# A Helical Minibinder Against a DUF937 Protein

Target, a DUF937 domain-containing protein from Komagataeibacter: MSGIFDNVMGKLGELADATGLSQQVHGYLARFLTPDTINTLLAQAEQAGLGDKVRSWIGDGHNLPITPDELRTLLDNQQVQAMIDRTGLPAATILPVLAHLLPEAVNAQTPQGSVPPKTA

Starting binder, 84 residues: SKKKLRRLEKRLEKLLEEVDEDYDDDDEDLKLIDRLADIAKQILREADRAYGPRRARRVKYRALSKVAVAFQKLIIRYERRRNQ

This is the structural model for those sequences.
Amino acid sequence: MSGIFDNVMGKLGELADATGLSQQVHGYLARFLTPDTINTLLAQAEQAGLGDKVRSWIGDGHNLPITPDELRTLLDNQQVQAMIDRTGLPAATILPVLAHLLPEAVNAQTPQGSVPPKTA
Amino acid sequence: SKKKLRRLEKRLEKLLEEVDEDYDDDDEDLKLIDRLADIAKQILREADRAYGPRRARRVKYRALSKVAVAFQKLIIRYERRRNQ
């Protein structure tokens, strides 16, 4: 984890907030993040060696950061394309913003420190 | 104003050119990140002052997209230096 990466992610988050893009991405993530998709994301993260990061987002502690490249390994092309289509912004813009916002979004959808039952 | 917004957008374009110069220097890259973020914030404020919500949003998204691309270039460049 480099200091330049942390600086960039912080600055990009501030700009995404100020433009209203964060609100659009949060709206998409609220529909995307269901118990089933969170469990799938965790399973994909475990296979990719990123399970510690996604588990940290579900748990009680601090959310571990994810890079845009790591996030790309967890999402399929259709998921990325859907966000491009929704926002009108390229993947080079969307993935850093999503990498900034996804940990908080998963944490917000798991308020009891666990993935809600999929039937609820 | 539209005049101030045009000046800020020209400054952004000059900074983007500096990103492409590849100074091979971590301290310069950190300075560029700060300067890009600062000019983008100024563009966001002036877009709101110059235009209604829909046009201002389009201007703001354009600035964000350009800065995000520049940030990605700087990250990739930093990673290459660490691998050499």

The site was largely helical. The target's N-terminal stretch offered nonpolar I4, F5, V8, L12 and L15 alongside charged K11 and E14. Beyond these lay T19, L21 and Q24, with P68, D69, L89, T93 and P96 contributed by later segments. The binder met this surface with its second and third helices. Nothing was measured at the bench: all structures and changes in binding came from computation.

Each trial modified the incumbent, the best design up to that point, and was judged against it. Substitutions always refer to the binder.

## Helix 3 opposite T19 and Q24

The first trial combined R57→A and S65→A, and predicted binding was reduced. R57 had hydrogen-bonded to the target's Q24, and S65 to its T93. A57 found no lasting partner, while A65 still touched T93 but had no hydroxyl to offer. Either missing bond could have been responsible, and the starting design remained the incumbent.

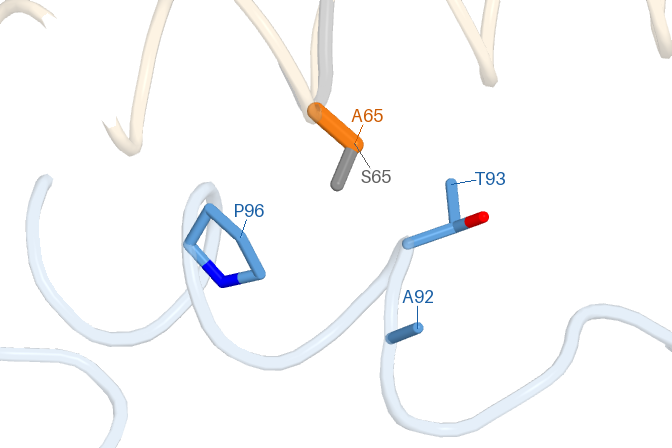
S65→A near target A92, T93 and P96, with the old binder overlaid on the new pose, the old side chain gray, the new one orange and target residues blue. Throughout, dashed lines are the polar contacts of just the one model drawn; only those that persist from model to model count as bonds in the text.

With K60→L, the modelled interaction got weaker. The lysine had rested against the target's T19, but the leucine variant could not be placed reliably, leaving no contacts to explain the loss. Lysine stayed.

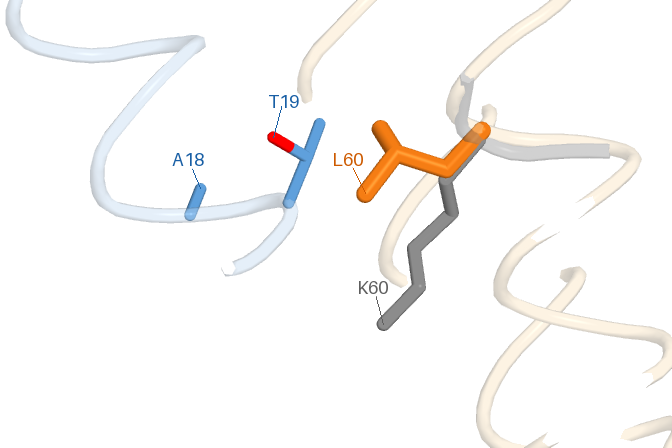
K60→L, overlaid on the earlier pose, beside target A18 and T19.

Y61→E lowered predicted affinity sharply and was discarded. The tyrosine had lain against the target's T19, L21 and L89 while hydrogen-bonding to Q24. The variant had no dependable binding pose, plausibly because a shorter, charged side chain could not replace a ring on that mostly nonpolar patch.

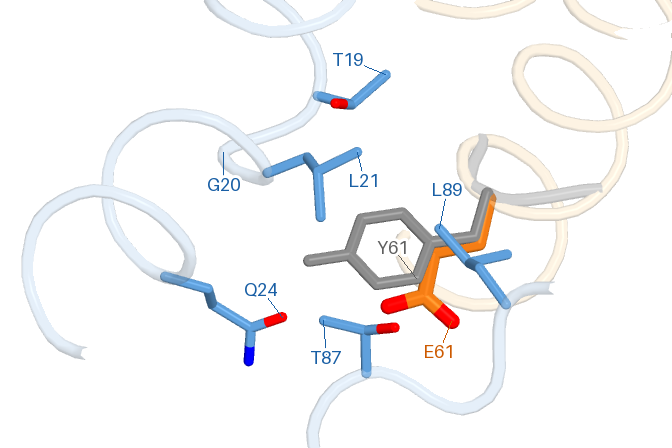
Y61→E, overlaid on the earlier pose, among target T19, L21, Q24 and L89.

## Helix 2 by N7, and helix 3 by D69

When L30→N and I76→R were made together, predicted binding improved. N30 kept the leucine's contact with the target's I4 and added a hydrogen bond to N7. R76 formed a salt bridge with the target's D69, where isoleucine had made no persistent contact. The binder's I33 and D34 also engaged N7, although its L64 lost touch with the target's L15. Both new side chains supplied a partner for a polar target residue, so either may have helped, and both entered the incumbent.

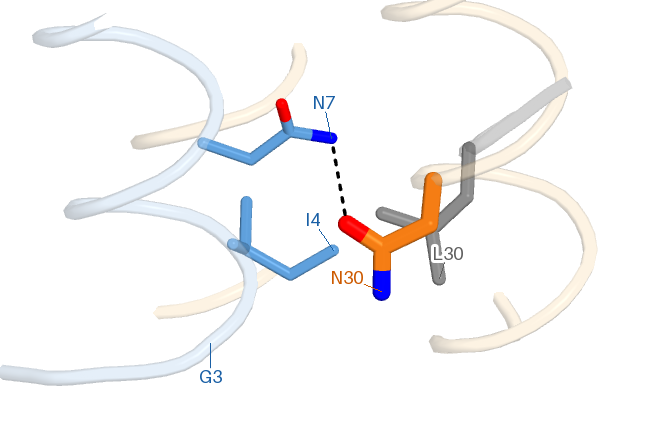
L30→N beside target G3, I4 and N7.

D34→N left predicted binding essentially unchanged. The neutral amide preserved the hydrogen bond to the target's N7 but gave up the salt bridge to K11. That ion pair apparently contributed little, as is common where water competes for charges. The incumbent kept aspartate.

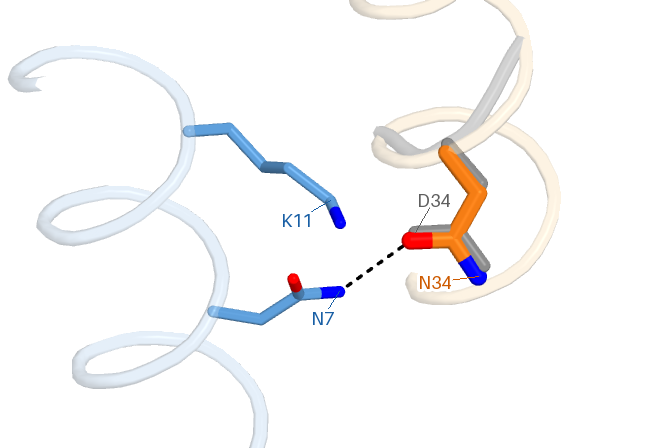
D34→N with target N7 and K11.

Predicted affinity also held steady after I33→V. Valine, one carbon smaller, reached the same target residues, I4, N7 and V8, suggesting that either branched side chain could cover them. The substitution was not adopted.

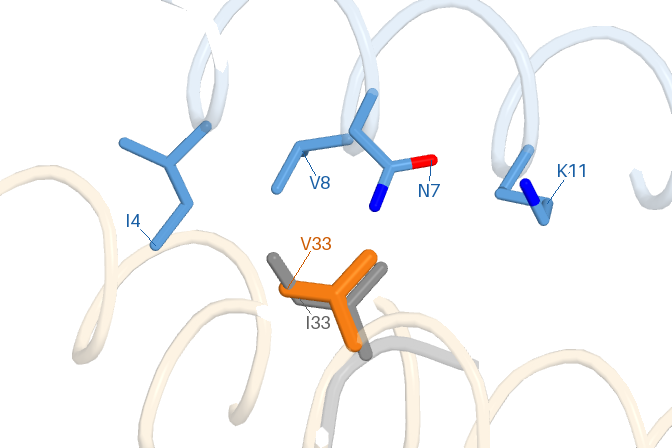
I33→V facing target I4, N7, V8 and K11.

## Along the length of helix 3

K60→E made no appreciable difference to the modelled interaction. In this incumbent the lysine only grazed the target's A18 and T19, and glutamate grazed T19. Elsewhere, binder D26 met target I4 and binder L64 regained L15. Position 60 thus tolerated either charge, although leucine had fared worse in the starting design. Lysine was retained.

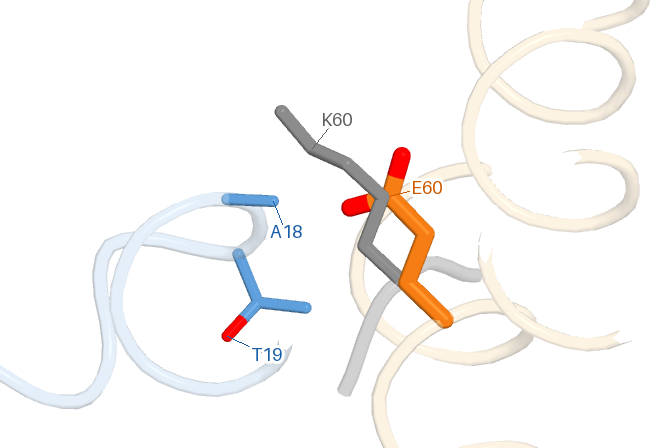
K60→E next to target A18 and T19.

Predicted affinity was higher with Q72→V. Glutamine had leaned on the target's P68 and P96 and hydrogen-bonded to D69. Valine lost the bond but kept both prolines, and the binder's L64 recovered its contact with target L15. A compact hydrocarbon probably suited the proline rings better than an amide did, especially with binder R76 already paired to D69. This variant became the incumbent.

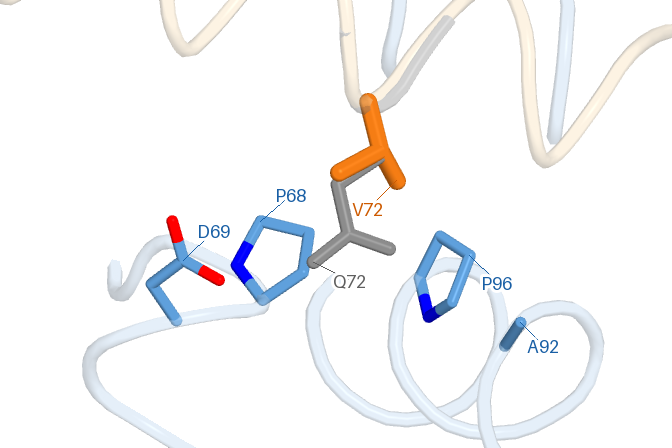
Q72→V among target P68, D69, A92 and P96.

The modelled interaction got stronger on making Y78→S. Both tyrosine and serine touched the target's I4, so the contacts did not account for the gain. A bulky ring may simply have been awkward beside the target's N-terminus. Serine was carried forward, joining N30, V72 and R76.

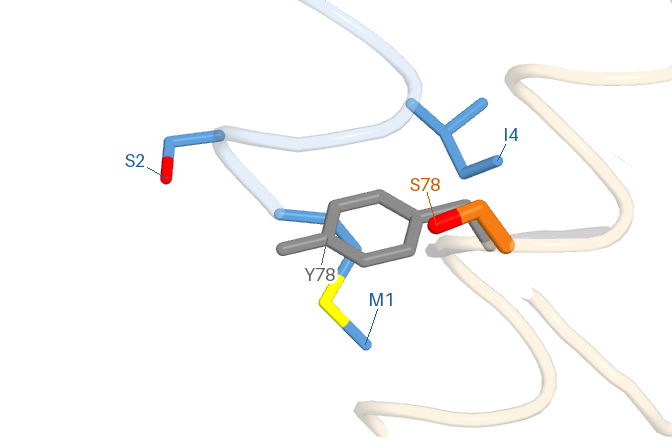
Y78→S near target M1, S2 and I4.

## The nonpolar face from V8 to L89

Pairing L64→E with F71→W greatly reduced predicted binding. L64 had covered the target's L15, T19 and L21, and F71 its V8, K11 and L12. No trustworthy pose emerged for the variant, which was dropped. Burying a carboxylate among leucines would be costly, and tryptophan might have crowded its neighbours, but the trial could not separate these effects.

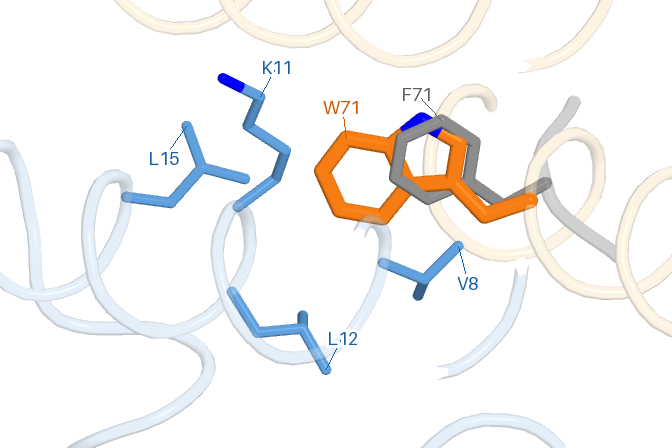
F71→W against target V8, K11, L12 and L15.

After A40→R, predicted affinity was far lower. The alanine's methyl group had sat directly against the target's L15, and the arginine variant yielded no convincing complex. There was probably no room for a long, charged side chain at so close an approach. Alanine stayed.

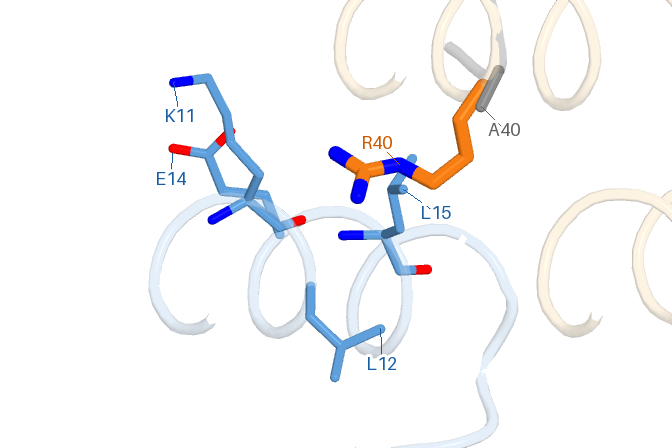
A40→R, overlaid on the earlier pose, with target K11, L12, E14 and L15.

The combination of Y61→F and V72→I made the modelled interaction much weaker. F61 still lay against the target's T19, L21 and L89, but without a hydroxyl it could not bond to Q24. I72 met the same target prolines as valine. The missing hydrogen bond was the visible difference, though extra bulk at position 72 could also have mattered. Neither substitution was kept.

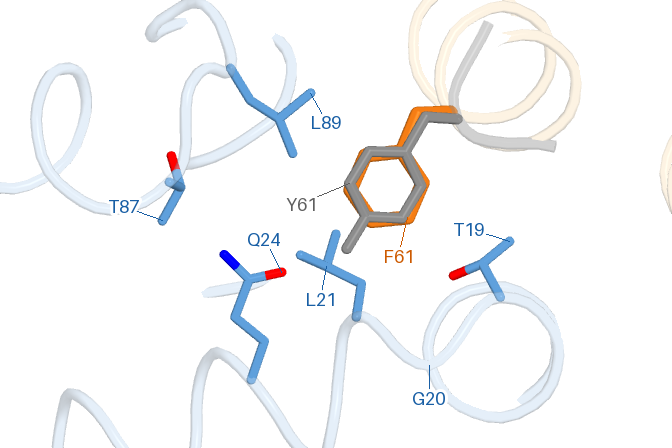
Y61→F among target T19, L21, Q24 and L89.

For Y61→W with R76→Q, predicted binding fell steeply. Tryptophan touched the target's L21, Q24, T87 and L89, but lost both the T19 contact and the hydrogen bond to Q24. Q76 merely brushed the target's D69, where arginine had made a salt bridge. With two polar interactions removed at once, neither could be singled out, and the incumbent stood.

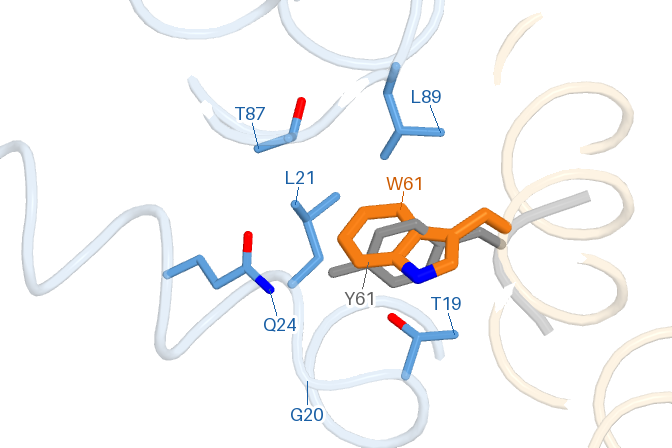
Y61→W among target T19, L21, Q24, T87 and L89.

F71→Y together with S78→D left predicted affinity about level. Y71 covered the target's V8, K11 and L12 as phenylalanine had, and D78 stayed against I4 while adding a hydrogen bond to S2. Binder K60 and V67 gained contact with target T19 and L15 respectively, but binder D34 lost its salt bridge to K11. Both substitutions seemed tolerable, unless their effects cancelled, and neither was adopted.

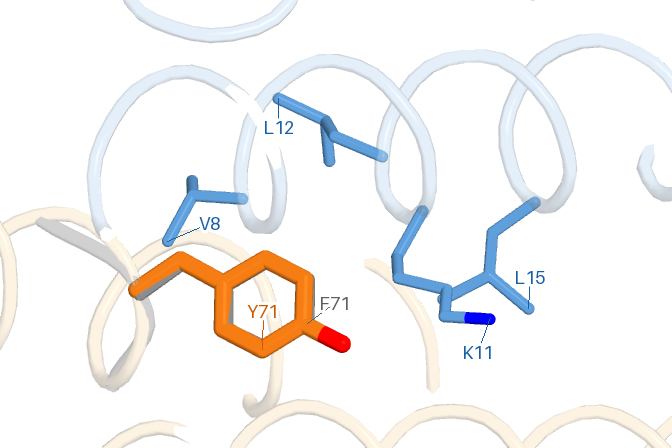
F71→Y against target V8, K11, L12 and L15.

Y61→K produced a much weaker modelled interaction and was set aside. Of the tyrosine's partners on the target, lysine retained only a glancing touch on L89, and the binder's R57 lost its hydrogen bond to Q24 as well. Every variant lacking Y61 had fared poorly, suggesting that this patch favored a ring and a hydroxyl together.

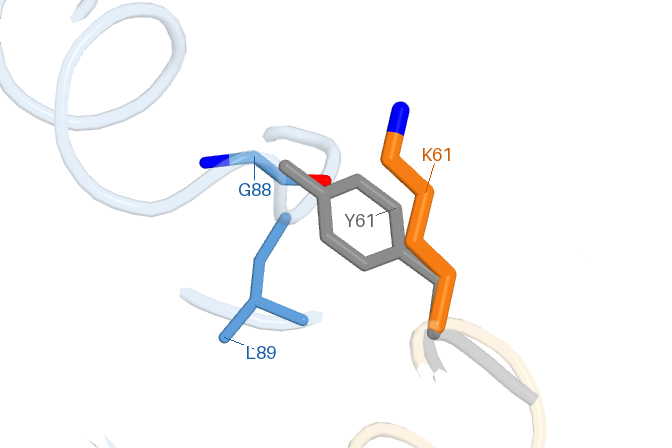
Y61→K, with the old binder overlaid on the new pose, near target G88 and L89.

With L64→F, predicted binding was effectively unchanged. The ring kept the target's L15, T19 and L21 and extended to L12, A16, T93 and V97, while the binder's R57 lost its bond to Q24. The position evidently had room for a larger nonpolar group, but wider contact brought no net benefit. Leucine remained.

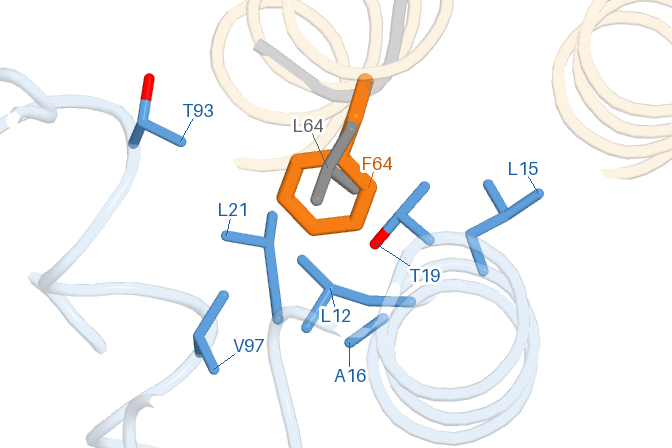
L64→F surrounded by target L12, L15, A16, T19, L21, T93 and V97.

## The interface as a whole

The best design carried L30→N, Q72→V, I76→R and Y78→S. Its predicted binding was greatly improved over the start, and its interface was modelled with confidence.

Final binder: SKKKLRRLEKRLEKLLEEVDEDYDDDDEDNKLIDRLADIAKQILREADRAYGPRRARRVKYRALSKVAVAFVKLIRRSERRRNQ

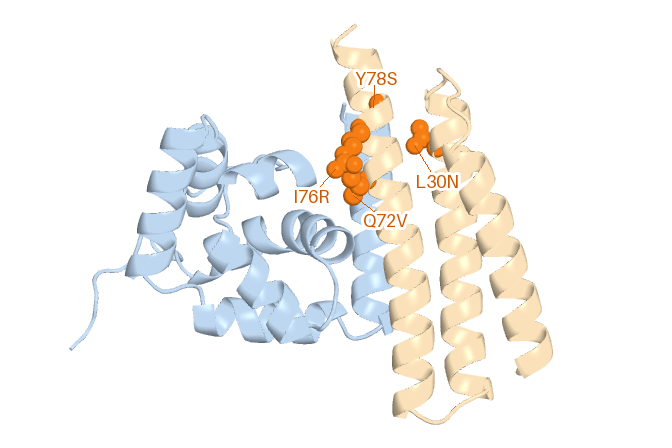
The final complex, with the target pale blue, the binder pale orange and side chains that differ from the start as orange spheres.

The predictions favor a nonpolar centre bordered by matched polar groups. At that centre they favor tyrosine at binder position 61, covering target L21 and L89 while bonding to Q24. They also favor a small residue at 40 against target L15, leucine or phenylalanine at 64, and phenylalanine or probably tyrosine at 71.

Toward the edges, the modelled preference is for valine at 72 against the target's prolines and a small polar residue at 78. Asparagine at 30 and arginine at 76, which reach target N7 and D69, are supported as a pair, as are the binder's R57 and S65. Positions 33 and 34 appear to accept conservative changes, and 60 either charge. The predictions discourage replacing Y61, putting leucine at 60, and introducing charge at the central positions 40 and, less certainly, 64.